The binder covers a patch of strands and adjoining loops on a thioesterase domain-containing protein, where the strands carry several hydrophobic side chains and the loops several acidic ones. A 77-residue minibinder, it meets this surface with its second and third helices.

Target sequence: MSFLENGLVTNLEALRLGLRGEGPRAGWSEALGARFAEVEPGRVVVELTADSQHRHPGGVVQGGVITQIADAAMGTSLLTLQPDQEANTTINLKINFLRPVVDGRIRAIGRIVEMGEDLLFSEAQVVNEAGKLVAQASSTCLRIPRDGGWR

Starting binder sequence: SREAQEVLAQLISELQGRARDPRDRQLLDAFDRLLGQGDQPRNVYERMLQILERIARKNPGPRIEALVQRAREILSR

Modelled complex:
């Protein structure tokens, strides 16, 4: 059960609990071995150490893995500034894959572009251990009520 | 629910033929795309209906009004 669902903590506080390894984890983060590395208002970093489980038969990390951590970083960056009774869902996502990844730590760095009445806009850069740009993403998200939230 | 998806898809289609506001058109296109991906959670459908009602008020017509009323009934259950 989410702390936010019961109104006990803010979105930011809940994400910071996750950063410390406390509170609920999403199944996708356990399955991929991804975690929050940094959580600040308007800025979230999702980190993943890539290995063979992430690679397709061509020997590089699947684009879907990179997309998932970019999307998570973008969506949770928005969440840090959204009201506690509000969530978001991604309705449009664009990503450019700029450099292949075989192994090693990659970091998806999400930031807010604009928060409108209905739509939220964010960007992410995914970098490797050397700081080189692996991918660049942008998203449009829809504000939605959290279950039991605003009305 | 499939019933909610179907009525919202019809409402989106009708409004796409009528709406002139570029922001509303952007939202309608985004919703059409989202429904094309499959069934959505209830809170997403509820948000869509809120926005679609707002767009519908700018674009009145008997079919649009009937679809809004039908969507309200389905989502109120």
């Amino acid at each position: 059960m989410s702390f936010l669902e019961n109104g006990l903590v803010t979105n930011l506080e809940a994400l910071r609990l996750g950063l410390r390894g406390e509170g609920p984890r999403a199944g996708w983060s356990e399955a991929l071995g991804a975690r929050f590395a940094e959580v600040e208002p308007g800025r979230v970093v999702v980190e993943l150490t890539a290995d063979s489980q992430h690679r397709h038969p061509g020997g590089v990390v699947q684009g879907g893995v990179i997309t998932q951590i970019a999307d998570a970083a973008m969506g949770t960056s928005l969440l840090t500034l959204q009201p506690d009774q509000e969530a978001n869902t991604t309705i449009n996502l664009k990503i450019n894959f700029l450099r292949p990844v075989v192994d090693g730590r990659i970091r998806a760095i999400g930031r807010i572009v604009e928060m409108g009445e209905d739509l939220l806009f964010s960007e992410a850069q995914v970098v490797n251990e050397a700081g080189k740009l692996v991918a660049q993403a942008s998203s449009t998200c829809l504000r939605i009520p959290r279950d039991g939230g605003w009305r | 629910s499939r019933e909610a998806q179907e009525v919202l898809a019809q409402l989106i289609s009708e409004l796409q033929g009528r709406a002139r506001d570029p922001r509303d058109r952007q939202l309608l296109d985004a919703f059409d795309r989202l429904l094309g991906q499959g069934d959505q959670p209830r809170n997403v459908y509820e948000r869509m209906l809120q926005i679609l009602e707002r767009i519908a008020r700018k674009n009145p017509g008997p079919r649009i009004e009937a679809l809004v009323q039908r969507a309200r009934e389905i989502l109120s259950r």

All structures and effects on binding here are computed, so they are plausible estimates rather than measurements. Each candidate is made from, and compared with, the parent, meaning the best binder design so far.

## Candidate 1

Is Arg23Asp + Arg54Met harmful or helpful? Very harmful, by prediction. In the parent, Arg54 on helix 3 forms salt bridges with the target's Glu117 and Asp118, while Arg23 on helix 2 only grazes target Leu119 and Phe121. The candidate cannot be placed reliably. Losing the charge pairing is a likely cause, though the two changes are not separated.

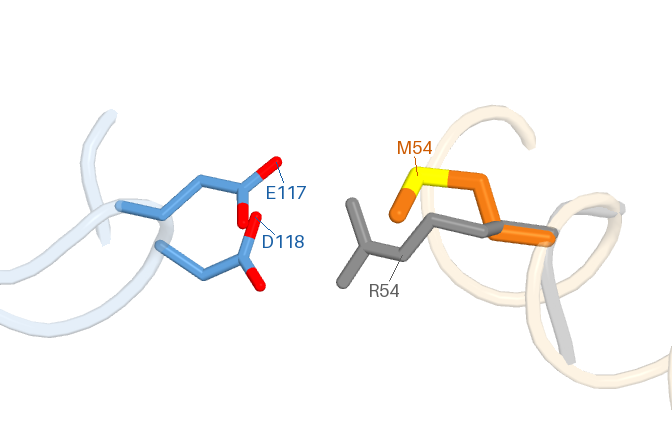
Arg54Met laid onto the parent's pose, with the old side chain gray, the new one orange, and target Glu117 and Asp118 blue. Here and below, any dashes link polar atoms that lie close in one sampled model; the text follows the consensus of the predictions, so the two can differ.

## Candidate 2

Could Leu27Gln + Leu34Val cost the binder some of its grip on the target? Yes, the predicted grip loosens greatly. On helix 2, Leu27 rests against target Asp118 and Leu119, and Leu34 against target Ile91. No dependable complex emerges, perhaps because polar glutamine and shorter valine cover this largely hydrophobic surface poorly.

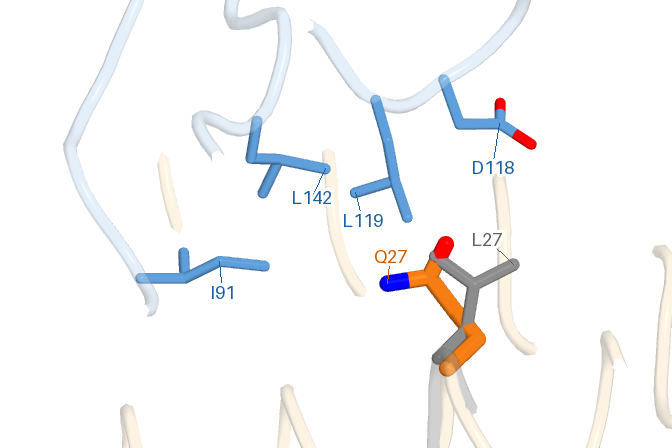
Leu27Gln overlaid on the parent's pose, near target Ile91, Asp118, Leu119 and Leu142.

## Candidate 3

Is binding gained or reduced with Leu27Met + Asn43Ile? Sharply reduced, as modelled, and the binder's position becomes uncertain. Asn43 on helix 3 hydrogen-bonds to the backbone of target Pro145, which an isoleucine side chain cannot do. Flexible methionine may also fit target Asp118 and Leu119 less well than leucine; either change could be responsible.

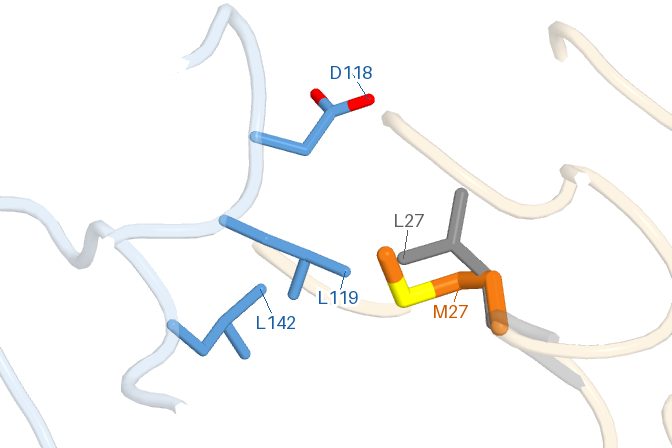
Leu27Met superimposed on the parent's pose, beside target Asp118, Leu119 and Leu142.

## Candidate 4

Is Ala30Leu + Phe31Leu harmful or helpful? Helpful, the prediction suggests. On helix 2, Leu30 keeps alanine's contact with target Ile91 and also reaches Leu119, while Leu31 takes over from phenylalanine against target Leu142. Binder Arg47 gains a hydrogen bond to the backbone of target Glu117. The helix may sit more comfortably, and both changes carry forward.

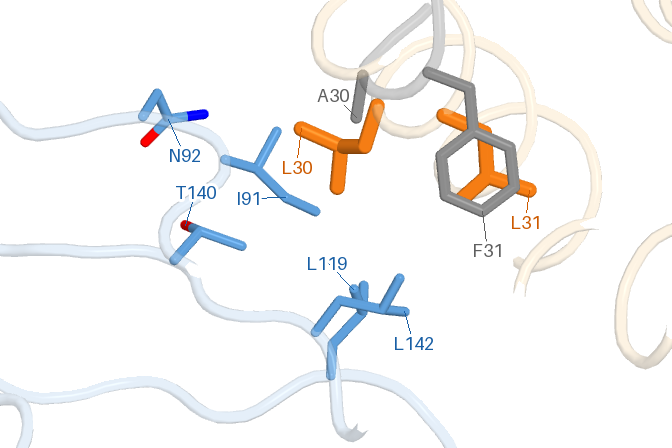
Ala30Leu + Phe31Leu among target Ile91, Asn92, Leu119, Thr140 and Leu142.

## Candidate 5

Could Leu34Phe + Asn43His weaken the binder's hold? Yes, the computed hold weakens. The parent's Leu34 lies against target Thr89 and Ile91, but phenylalanine keeps only Ile91. His43 contacts target Ile144 and Pro145 without asparagine's hydrogen bond, and binder Gln37 loses its bond to the Ile91 backbone. The bulkier rings may disturb the local fit.

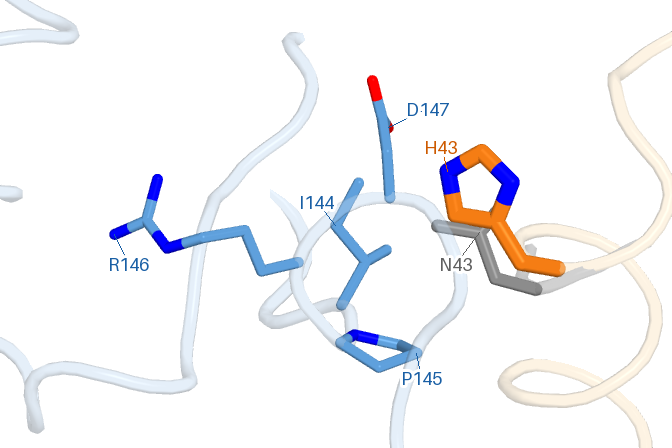
Asn43His beside target Ile144, Pro145, Arg146 and Asp147.

## Candidate 6

Is binding gained or reduced with Arg23Val + Arg33Pro? Reduced, by prediction. Binder position 23 has no lasting contact before or after. Proline loses Arg33's light touch on target Ile91 and Asn92, and binder Gln37's bond to the Ile91 backbone disappears. Lacking a backbone amide hydrogen, proline plausibly distorts helix 2.

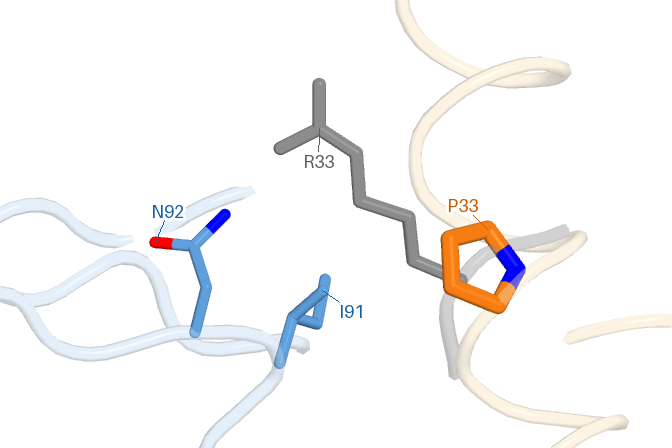
Arg33Pro next to target Ile91 and Asn92.

## Candidate 7

Does Arg54Phe harm or help? It is predicted to do great harm. Phenylalanine cannot replace arginine's salt bridges with target Glu117 and Asp118, and no trustworthy bound arrangement appears. Because this change comes alone, it shows that position 54 matters, probably by offering positive charge to this acidic loop.

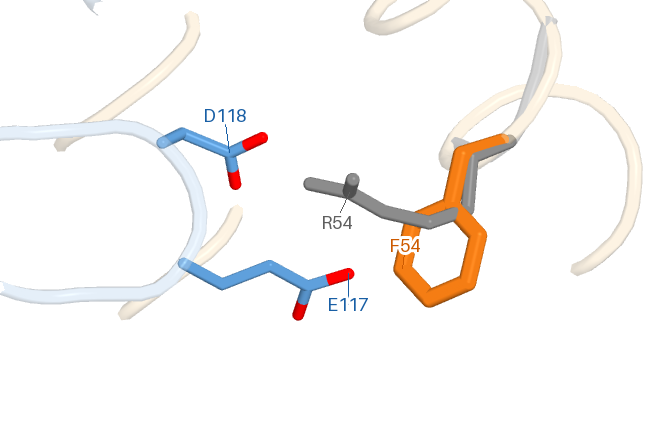
Arg54Phe laid onto the parent's pose, facing target Glu117 and Asp118.

## Candidate 8

Could Leu30Ala + Gln37Asn cost the binder some grip? No, the modelled grip tightens. Ala30 keeps contact with target Leu119 but gives up Ile91, and binder Gln26 now meets Leu119 too. Asn37 on helix 2 preserves the hydrogen bond to the Ile91 backbone with a shorter, less flexible side chain, which may help. Binder Asn43 loses its packing against target Pro145, however, and Arg47 its bond to target Glu117, so the contacts do not fully explain the gain. Both changes carry forward.

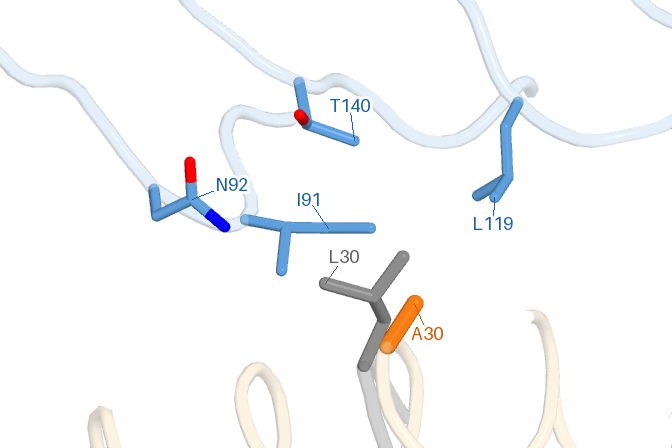
Leu30Ala near target Ile91, Asn92, Leu119 and Thr140.

## Candidate 9

Is binding gained or reduced with Leu27Ile + Met48Leu? Reduced, as computed. Ile27 meets target Asp118 and Leu119 as leucine does, and position 48 on helix 3 only brushes target Leu142 either way. The contacts leave the loss unexplained, although isoleucine, branched close to the backbone, generally suits helices less well than leucine.

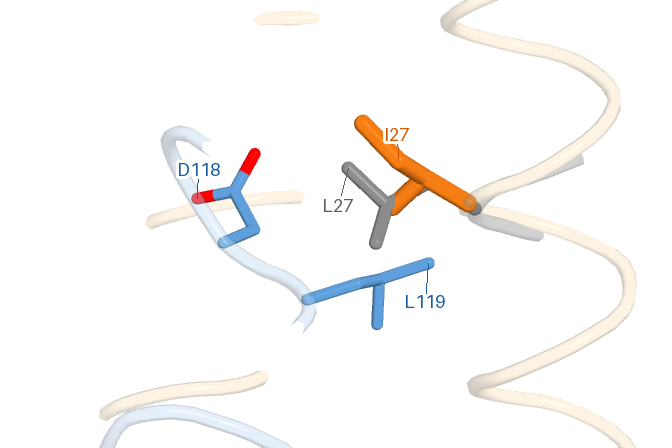
Leu27Ile beside target Asp118 and Leu119.

## Candidate 10

Is Arg33Glu harmful or helpful? Helpful, according to the prediction. Where arginine only skims target Ile91 and Asn92, glutamate settles against both and hydrogen-bonds to Asn92. Its shorter side chain ends in a good acceptor for asparagine's amide, which likely explains the gain. Glu33 joins the parent.

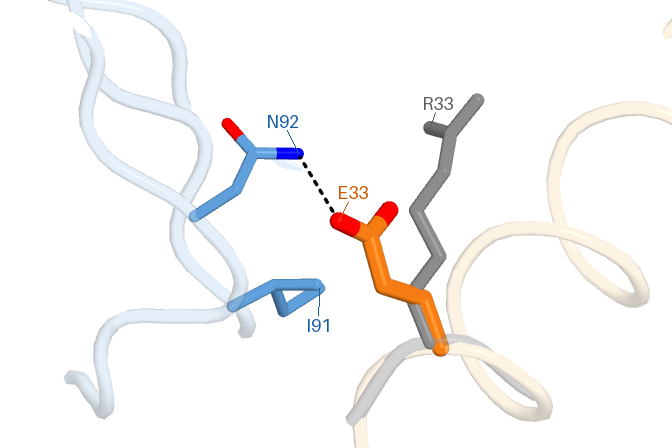
Arg33Glu alongside target Ile91 and Asn92.

## Candidate 11

Could Asn43Arg + Val44Ser loosen the binder's grip? Yes, it is expected to loosen. Arg43 trades the hydrogen bond to target Pro145 for a salt bridge with target Asp147. Next to it on helix 3, small, polar serine hardly reaches target Thr89 and Ile144, where valine nestles, and binder Arg47 stops packing against target Arg143. The new charge pair apparently cannot offset these losses.

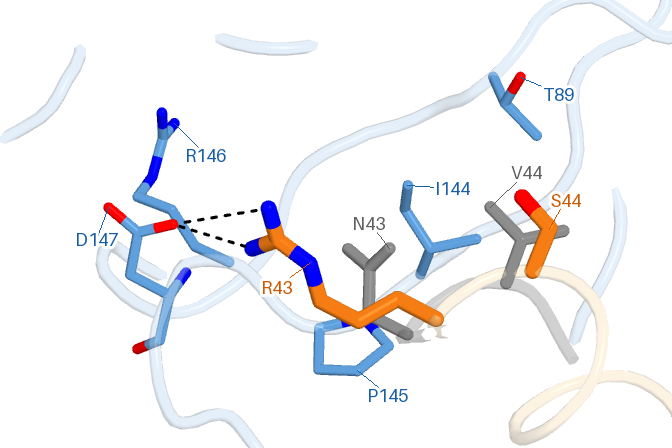
Asn43Arg + Val44Ser among target Thr89, Ile144, Pro145, Arg146 and Asp147.

## Candidate 12

Is binding gained or reduced with Leu34Asp + Asn43Tyr? Predicted binding falls steeply, leaving no credible docked position. Aspartate puts a charge where leucine covers hydrophobic target Ile91, which is probably costly. Bulky tyrosine also replaces the asparagine bonded to target Pro145, so the blame cannot be assigned to one change.

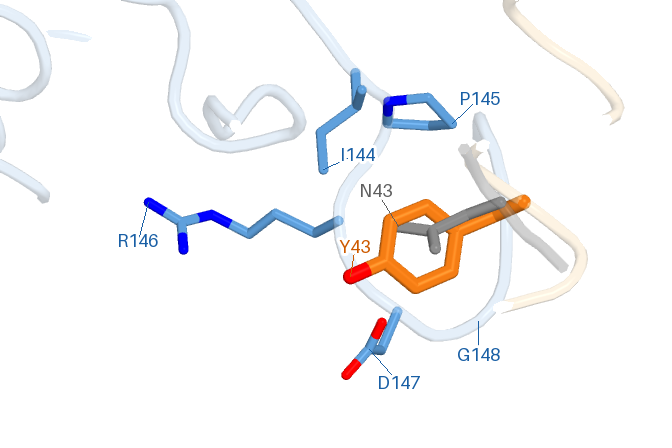
Asn43Tyr overlaid on the parent's pose, by target Ile144 through Gly148.

## Candidate 13

Is Asn43Pro + Gln50Glu harmful or helpful? Neither, apparently: predicted binding stays about the same. The hydrogen bond to target Pro145 goes, as does Gln50's faint contact with target Trp150, and neither new helix 3 residue engages the target steadily. That bond therefore seems dispensable, at least in this pairing. The parent is retained.

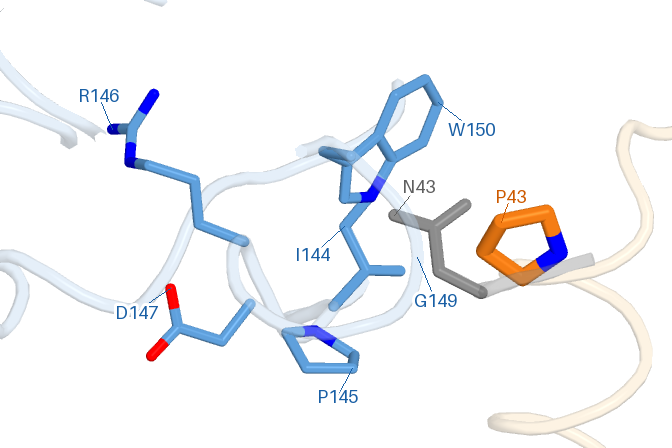
Asn43Pro near target Ile144, Pro145, Asp147 and Trp150.

## Candidate 14

Could Glu33Tyr cost the binder some of its hold? Yes, the modelled hold slackens. Tyrosine still lies against target Ile91 and Asn92, but the hydrogen bond to Asn92 is gone. This suggests that glutamate's polar bond supplies something that packing alone does not.

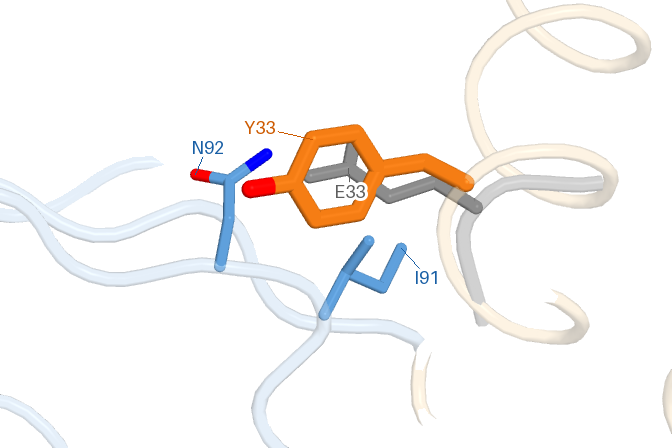
Glu33Tyr next to target Ile91 and Asn92.

## Candidate 15

Is binding gained or reduced with Leu31Trp? Greatly reduced, by prediction. Leu31 sits against target Leu142, and with tryptophan there the binder finds no convincing placement. The large double ring probably crowds this spot, consistent with leucine replacing phenylalanine in the improved fourth candidate.

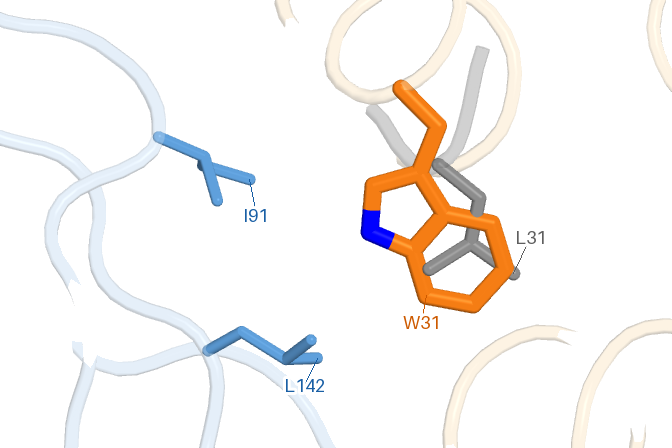
Leu31Trp superimposed on the parent's pose, with target Ile91 and Leu142.

## Candidate 16

Is Leu27Ile + Glu33Lys harmful or helpful? Harmful, as computed. Ile27 keeps leucine's contacts with target Asp118 and Leu119, but Lys33 scarcely reaches target Ile91 and Asn92 and loses the hydrogen bond. Binder Arg47 also loses its packing against target Arg143. Removing Glu33 is a likely cause, though Ile27, also present in the ninth candidate, may contribute.

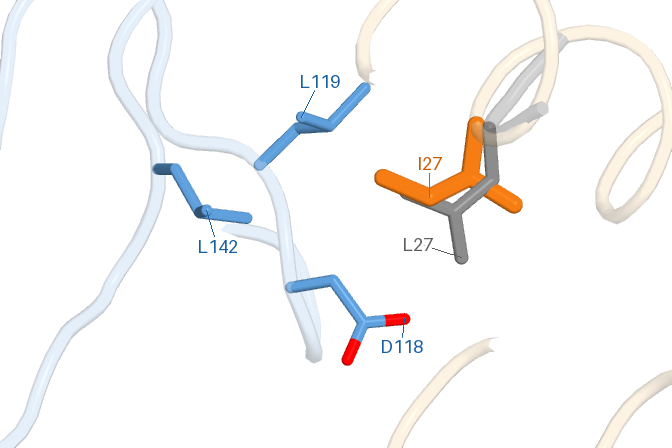
Leu27Ile near target Asp118, Leu119 and Leu142.

## The best design and what the target wants

Candidate 10 is the best overall. It differs from the start by Phe31Leu + Arg33Glu + Gln37Asn, is predicted to bind far better, and has a confidently modelled interface.

Final binder sequence: SREAQEVLAQLISELQGRARDPRDRQLLDALDELLGNGDQPRNVYERMLQILERIARKNPGPRIEALVQRAREILSR

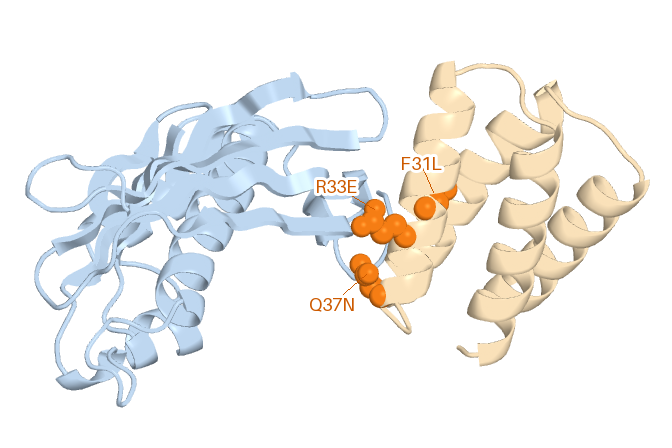
The whole final complex, with the target pale blue, the binder pale orange, and side chains that differ from the start as orange spheres.

Along binder helix 2, the predictions favor moderately sized hydrophobic side chains: Leu27 against target Asp118 and Leu119, Leu31 against target Leu142, and Leu34 against target Ile91. Alanine suffices at position 30, joining Gln26 on target Leu119. Beside these, they favor polar partners for the target strand, with Glu33 bonding to its Asn92 and Asn37 to its Ile91 backbone.

On helix 3, they favor positive charge facing the acidic loop. Arg54 pairs with target Glu117 and Asp118, while Arg47, never itself varied, pairs with Asp118 and lies along target Leu142 to Ile144. Val44 adds hydrophobic cover for target Thr89 and Ile144, whereas Asn43's hydrogen bond appears optional.

Single changes argue most clearly against phenylalanine at binder position 54, tryptophan at 31 and tyrosine at 33. With less certainty, because the changes come in pairs, the predictions also disfavor replacing Leu27 or Leu34, putting proline or lysine at 33, and placing serine at 44.